The target is a VRR-NUC domain-containing protein from Micrococcales, possibly a single domain of it: MTARDMLAAGMTEDQLQRAVQERATRHGWRWHHETDSRRSNAGLPDLVMVHPVQRRIAFWELKRQSPRAKATDEQRAWLDDAAAAGAEAAIIRPIDLLDGTVDAMLAQRPNHL

The starting binder is an antibody Fv: VH: EVQLVESGGGLVKPGGSLRLSCAASGFTFSYYFMSWVRQTPEKRLEWVATIFNEESGGYFPDSVQGRFTISRDNAKNSLYLQMNSLRAEDTAVYYCARLDFDYPSSLLDSWGQGTTVTVSS VL: DIVMTQTPLSLSVTPGQPASISCKSSQSLLDSNGLSFLNWYLQKPGQSPQLLIYLASLRFSGVPDRFSGSGSGTDFTLKISRVEAEDVGVYYCLQNLEIPFTFGGGTKVEIK

In silico complex, binder last:
């Protein structure tokens, strides 16, 4: 078992959220994370981000590594709608943070994308 | 300032048990994985256990699997190592260490001062 | 398990002179992204280990730039460009690519 797989399996959603938010800030994103679901419509992804310089909008759902930690049908539908509207939509898991995928997704994109 | 203070070491006979504690301060304890690393009298360093930031479950090398358990109490900022069926080769200084995730890989970035366990007849 | 081999076992260095320590792994420490999961630690006399270098070549926060790491895959080197009195102690490499995490046997650095 790799150390990365061990760490991914143990990372909580709260740890993932904190790390992702820090990396988003480092990459110039402005973000919001809703802490009170009573004020949100059903299925709204955990993390909403904008990058005004790169003209990007992203909606990310954060989940633990476990296969049992699934996005709800409402969350998946919201992400699908966000993607259809031209935003970046993803489900982010600890492995994505630990293998560098999160940083690559947050980084400046080539012009043709 | 990150501080980790181990305690509970001592002299124990083979087959005995001992419980080590580590008191953490200067950081939000519940945000980090924690590890135990031991240093033998020959000055070799050996990884002993890692626990997630939840209060149960852990990973161990084969040398201690089934004999040691790791736990934590996040409300008390405390990490524990329960050592059972102790052997002479478990004699070492036991360090508590913090795992930091701010990098592409895990780092044991802060270590306590250690507590000495001696297993001898 | 990945075996880590350090050489030399010890070295004596005149203050102000360079020092070089080798660490070799029994298996490649490269991940799928080409990063080498090799760390260096210093244990000063009477102290616990402290992190110096991670990912083979990156200095940890607060580590002087006279410490540099190099190498990839299986062969790694820690260099101290100008040894100071505060650099004495035992240096350890650590692989953190796979569990169990495994350390090298240590290299003791002394001042002549």
């Amino acid at each position: 078992m790799t150390a990365r797989d061990m760490l991914a399996a143990g990372m909580t959603e709260d740890q993932l959220q904190r790390a992702v938010q820090e990396r988003a800030t480092r990459h110039g994103w402005r973000w919001h994370h809703e802490t009170d679901s009573r004020r949100s419509n059903a299925g709204l992804p955990d993390l909403v981000m904008v990058h005004p310089v790169q003209r990007r909008i992203a909606f990310w759902e954060l989940k633990r590594q476990s296969p049992r930690a699934k996005a709800t049908d409402e969350q998946r539908a919201w992400l699908d709608d966000a993607a259809a509207a031209g935003a970046e939509a993803a489900i982010i898991r600890p492995i994505d943070l630990l293998d560098g995928t999160v940083d690559a997704m947050l980084a400046q994109r080539p012009n043709h994308l | 300032e990150v501080q980790l203070v181990e305690s509970g070491g001592g002299l124990v006979k083979p087959g005995g048990s001992l419980r080590l504690s580590c008191a953490a301060s200067g950081f939000t304890f519940s945000y980090y994985f924690m590890s135990w690393v031991r240093q033998t009298p020959e000055k070799r360093l050996e990884w002993v256990a890692t626990i997630f930031n939840e209060e149960s479950g852990g990973y161990f090398p084969d040398s201690v699997q089934g004999r040691f358990t790791i736990s934590r109490d996040n409300a008390k900022n405390s990490l524990y190592l329960q050592m059972n069926s102790l052997r002479a080769e478990d004699t070492a200084v036991y360090y508590c260490a913090r795992l930091d995730f701010d990098y592409p890989s895990s780092l044991l970035d802060s270590w306590g001062q250690g507590t000495t366990v001696t297993v001898s007849s | 398990d990945i075996v880590m081999t350090q050489t030399p076992l010890s070295l004596s260095v005149t203050p102000g002179q360079p020092a070089s320590i080798s660490c070799k792994s029994s298996q490649s420490l490269l991940d799928s992204n080409g990063l080498s999961f090799l760390n260096w630690y210093l244990q000063k006399p009477g102290q616990s280990p402290q992190l110096l270098i991670y990912l083979a070549s990156l200095r940890f926060s607060g580590v002087p730039d006279r410490f540099s790491g190099s190498g990839s895959g299986t062969d790694f080197t820690l260099k101290i460009s100008r040894v100071e009195a505060e650099d004495v102690g035992v240096y350890y490499c650590l692989q953190n690519l796979e569990i169990p995490f495994t350390f090298g046997g240590g290299t003791k650095v002394e001042i002549k």

The site is a largely helical surface where hydrophobic M6, L7 and M11 lie near polar Q15 and charged R4, R18, E22 and R26. Binder residues are labelled VH or VL and numbered sequentially along each chain; unlabelled residues belong to the target. All structures and outcomes come from calculation, and none has been measured experimentally. Each mutant is compared with the parent sequence, the best design up to that point.

## VL L97→F

VL L97, in CDR-L3, forms a backbone-to-backbone hydrogen bond with target A3. Swapping it for phenylalanine is predicted to be harmless but no improvement, so the parent sequence stands. The bond persists, and VH Y103 now packs against target L98. A main-chain bond probably depends little on the side chain.

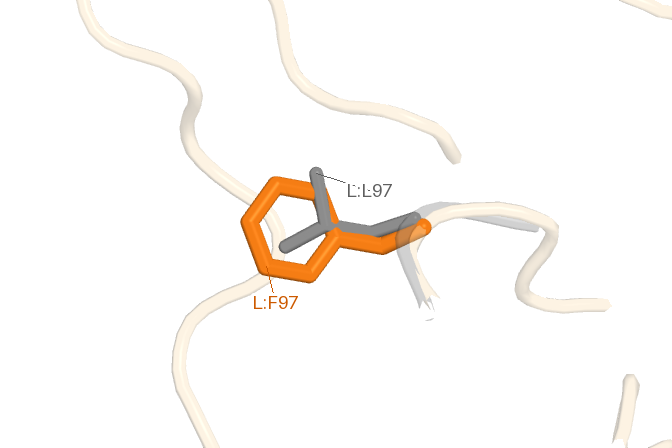
VL L97→F, with the old side chain in gray and the new in orange; target residues, blue in the close-ups, are too distant to appear here. These views use one predicted model apiece and draw its polar contacts as dashes; a bond that most other predictions lack is treated as absent in the text.

## VL N33→K

In CDR-L1, VL N33 hydrogen-bonds to the backbone of target D99. The lysine mutant ranks about level and is not kept. Lysine packs against D99 and forms a salt bridge with it, apparently trading one polar contact for another of similar worth.

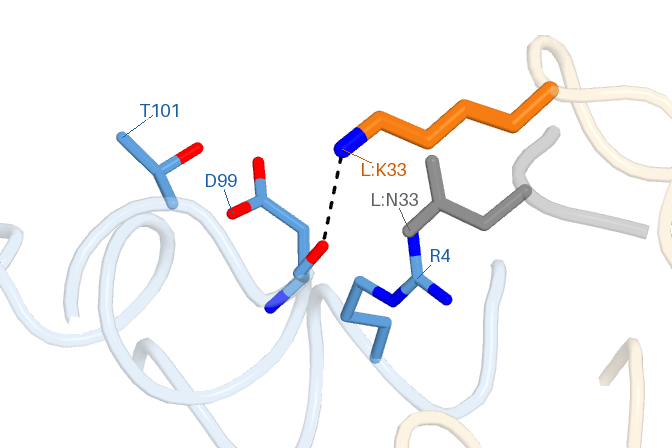
VL N33→K beside target R4, D99 and T101.

## VH G57→T

VH G57 lies in CDR-H2 and has no steady contact with the target. The swap to threonine is computed to be favorable and enters the parent sequence.

Threonine makes no steady contact either, but its surroundings change. The VH S30 backbone replaces that of VH Y31 in bonding to Q15, while VH N53 gains a hydrogen bond to the G10 backbone and packs against T12. VH T50 loses M6, and VH E54 loses its salt bridge with R64. The benefit seems indirect, perhaps because replacing a flexible glycine settles the loop differently.

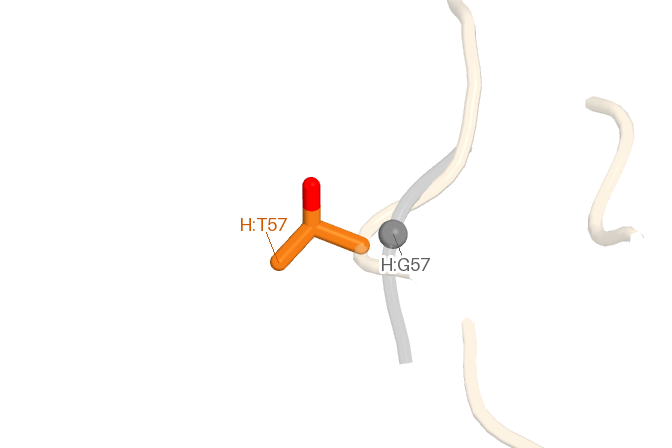
VH G57→T, with no target residue near enough to be drawn.

## VH Y103→D

VH Y103, in CDR-H3, only grazes target R23 and L98. With aspartate here the design ranks lower, and tyrosine stays. The new residue holds no steady contact. So little is lost that the cause is uncertain, though a charge may be poorly suited to the neighborhood of L98 and acidic D99.

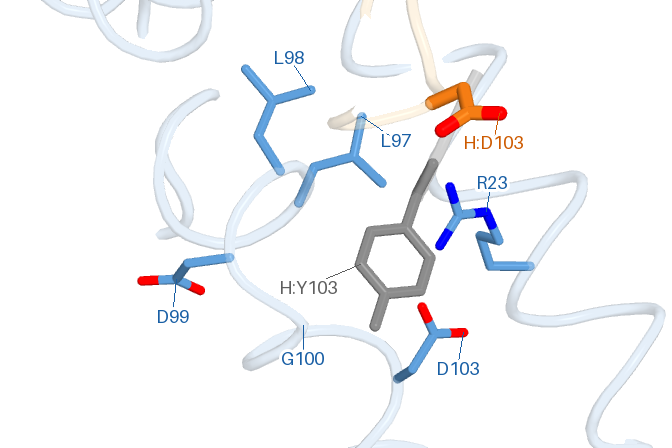
VH Y103→D with target R23, L97, L98, D99, G100 and D103.

## VH F101→L

The ring of VH F101, also in CDR-H3, rests against M11 and Q15. The calculation disfavors leucine, and the swap is dropped. Leucine packs against target L7 and L98 instead, and VH L99 reaches L7. However, VH F33 loses M11, and the bonds from VH S30 to Q15 and VH N53 to G10 disappear. The larger ring may support the fit of the neighboring loops.

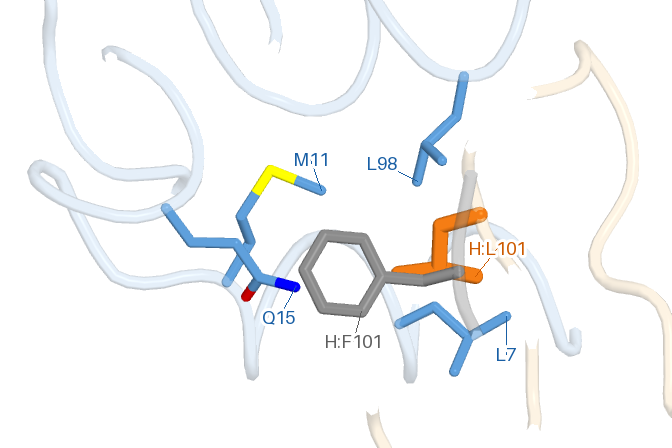
VH F101→L among target L7, M11, Q15 and L98.

## VL I99→F

VL I99, in CDR-L3, packs against M1, A3 and M6 and shares a backbone hydrogen bond with M1. Phenylalanine is predicted to be helpful and is carried forward. It keeps A3 and M6 and extends to L7, while both this position and VH Y59 lose M1. Broader coverage of the hydrophobic helix face plausibly outweighs a hold on the end of the chain.

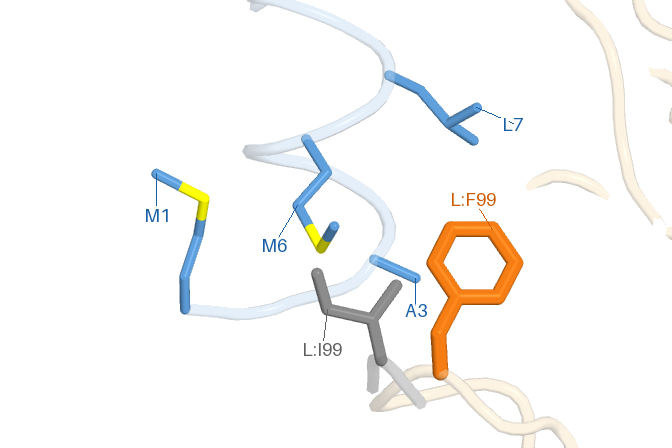
VL I99→F with target M1, A3, M6 and L7.

## VL D31→W, S32→Q and L97→T

VL D31 forms a salt bridge with R4, which VL S32 just brushes; VL L97 packs against T2 and bonds to the A3 backbone. Together, the three swaps are computed to be unfavorable, and none is retained.

Tryptophan packs against R4 and D99, glutamine has no steady contact, and threonine keeps the A3 bond but loses T2. VH F101 loses target L97, while new contacts arise with G10 and R18. Losing the R4 salt bridge is a plausible cost, but no single swap can be blamed.

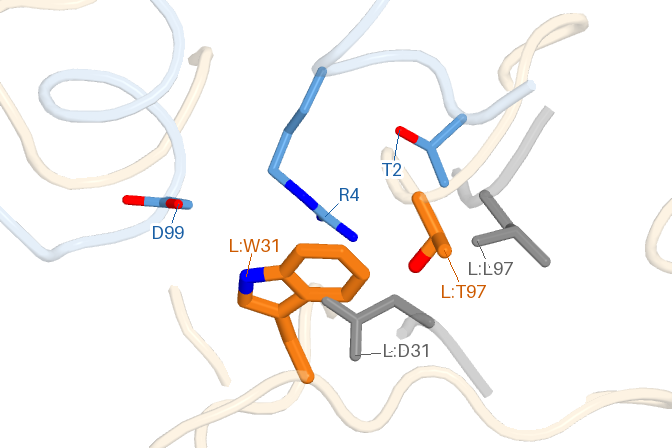
VL L97→T and VL D31→W with target T2, R4 and D99.

## VH Y31→R, VH L99→F and VL N33→Y

In the parent sequence, VH Y31 of CDR-H1 packs against R18, while VH L99 and VL N33 lightly touch L7 and R4, respectively. The triple mutant ranks far lower and is set aside.

Arginine still packs against R18, phenylalanine meets L7, and tyrosine packs against D99 and hydrogen-bonds to it. VH Y103 gains D99 and G100, but VH F101 loses A19 and its backbone bond to R23. Like charges meeting at R18, or a displaced CDR-H3, could contribute; the effects cannot be separated.

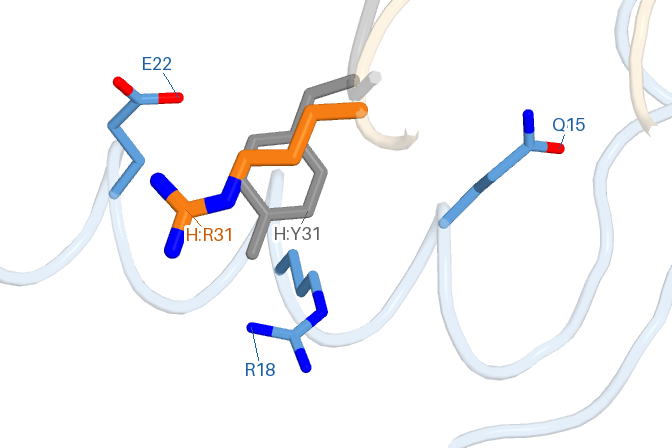
VH Y31→R near target Q15, R18 and E22.

## VH D102→Q

VH D102, in CDR-H3, forms salt bridges with R23 and R26. Glutamine is predicted to be harmful, so aspartate remains. The new residue hydrogen-bonds to E22 and makes a backbone bond with R23, but neutral bonds seem a poor substitute for a negative charge facing two arginines.

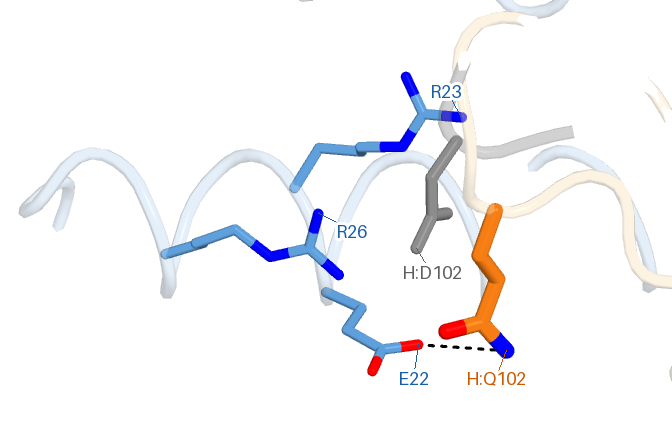
VH D102→Q with target E22, R23 and R26.

## VH F33→I, VH L99→D and VL F99→W

All three positions face the hydrophobic patch: VH F33 packs against L7 and M11, VH L99 skims L7, and VL F99 covers A3, M6 and L7. The calculation strongly disfavors this mutant, which is discarded. It yields no reliable binding arrangement, so new contacts cannot be assigned. Removing a ring, introducing a charge and enlarging another ring might each disturb the packing around L7.

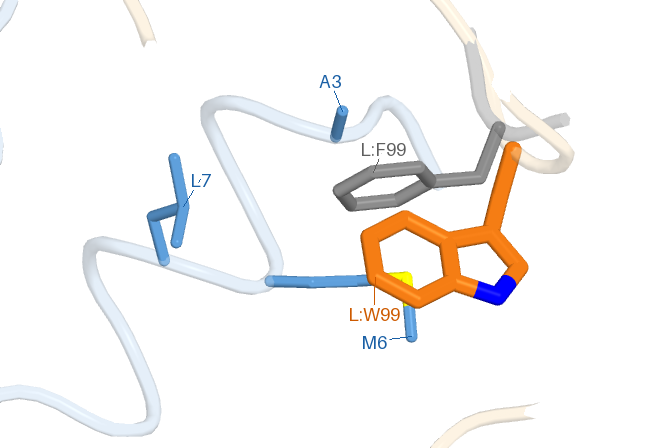
VL F99→W with target A3, M6 and L7.

## VH N53→R

VH N53, in CDR-H2, hydrogen-bonds to Q15 and the G10 backbone. The arginine mutant ranks lower, leaving the parent sequence unchanged. Both bonds vanish and no steady contact replaces them, suggesting that this spot suits a short amide better than a long, charged side chain.

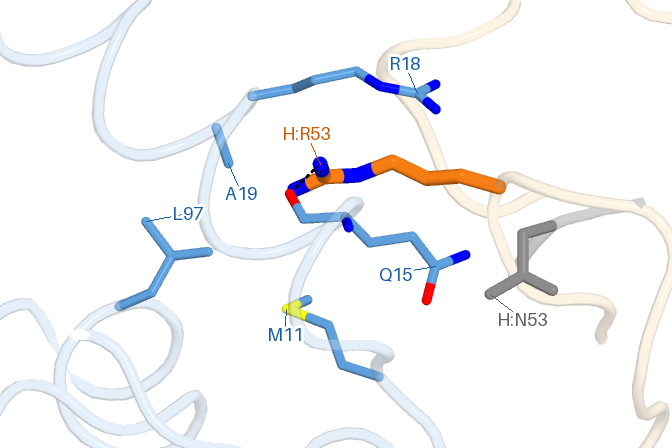
VH N53→R, with the old binder laid onto the new pose, near target M11, Q15, R18, A19 and L97.

## VL F37→M

VL F37, in CDR-L1, makes only glancing contact with R4. Methionine is computed to be neutral and is not adopted. It touches R4 just as lightly, and VH F101 loses A19 at no evident cost. The ring at VL 37 probably contributes little to the interface.

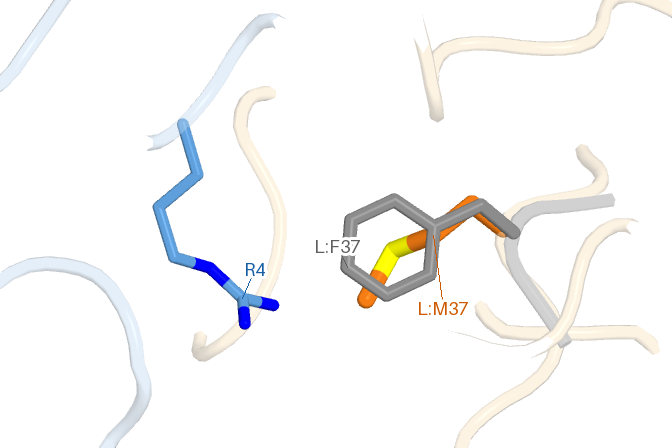
VL F37→M beside target R4.

## VH S105→W

VH S105, in CDR-H3, sits at the fringe of target L98. Tryptophan is disfavored by the calculation, and serine is retained. Despite its size, the ring only brushes R4 and L98. VH E55 gains a salt bridge with R64, but VH F101 loses target A19 and L97, so the bulk may shift the loop without adding useful packing.

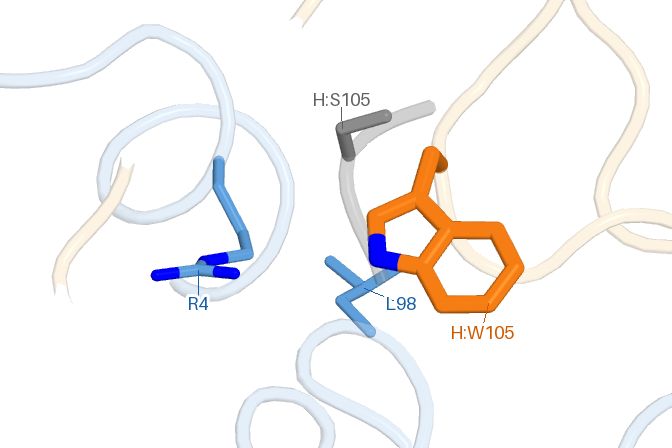
VH S105→W with target R4 and L98.

## VH D102→Y

This swap again replaces the aspartate that bridges R23 and R26. It is computed to be unfavorable and is not kept. Tyrosine packs against A19 and E22 and makes a backbone bond with R23, while VL F99 loses L7. Two quite different neutral residues now fall short here, which points to the charge as the valuable feature.

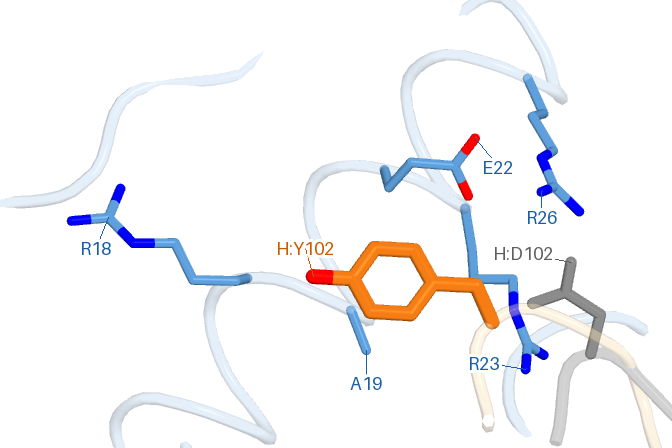
VH D102→Y with target R18, A19, E22, R23 and R26.

## VH Y31→N, VH F52→V and VL E98→Y

VH Y31 packs against R18. VH F52, in CDR-H2, packs against L7 and G10 and makes a backbone bond with Q15, while VL E98, in CDR-L3, scarcely reaches M1 and A3. The combination ranks far higher, and all three swaps join the parent sequence.

Asparagine only grazes R18 and E22. Valine keeps the old contacts and adds M11, and tyrosine packs against M1 and T2. VH F33 gains target L98, and VH Y59 gains L7 and a hydrogen bond to the M6 backbone, although VH F101 loses M11 and A19. A closer fit along the helix is a reasonable inference, but the credit cannot be divided among the swaps.

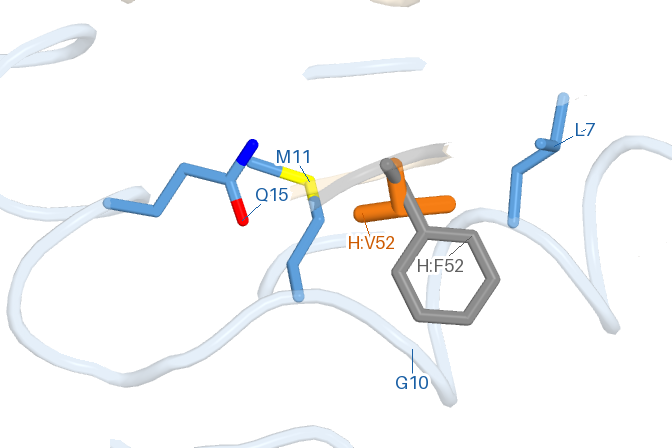
VH F52→V with target L7, G10, M11 and Q15.

## What the target wants

The best design carries VH Y31→N, F52→V and G57→T with VL E98→Y and I99→F. It ranks far above the start, and its interface is predicted with confidence.

Its sequence is: VH: EVQLVESGGGLVKPGGSLRLSCAASGFTFSNYFMSWVRQTPEKRLEWVATIVNEESTGYFPDSVQGRFTISRDNAKNSLYLQMNSLRAEDTAVYYCARLDFDYPSSLLDSWGQGTTVTVSS VL: DIVMTQTPLSLSVTPGQPASISCKSSQSLLDSNGLSFLNWYLQKPGQSPQLLIYLASLRFSGVPDRFSGSGSGTDFTLKISRVEAEDVGVYYCLQNLYFPFTFGGGTKVEIK

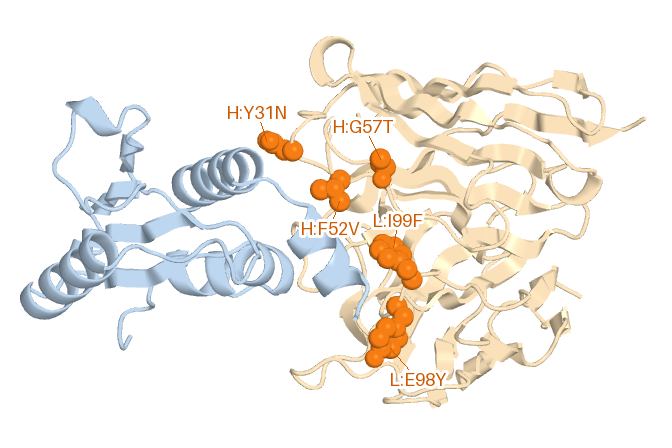
The final complex, with the target in pale blue, the binder in pale orange and side chains that differ from the start as orange spheres.

The predictions favor hydrophobic coverage of target A3, M6, L7, M11, L97 and L98. VH F33, V52, Y59 and F101 supply it together with VL F99 and F101, while VL Y98 covers M1 and T2. Single swaps support phenylalanine at VH 101 and VL 99 in particular.

Around this core, the calculations favor an acid at VH 102 for R23 and R26 and a short amide at VH 53 for G10 and Q15. The best design also keeps VL D31 paired with R4, though that position is never changed alone, and a backbone bond from VL 97 to A3. Threonine at VH 57 is preferred to glycine despite making no steady contact.

The changes predicted to be worth avoiding are neutralizing VH 102, shrinking VH 101, and placing arginine at VH 53, aspartate at VH 103 or tryptophan at VH 105. A new contact is not sufficient in itself, since several mutants gain contacts and still rank lower.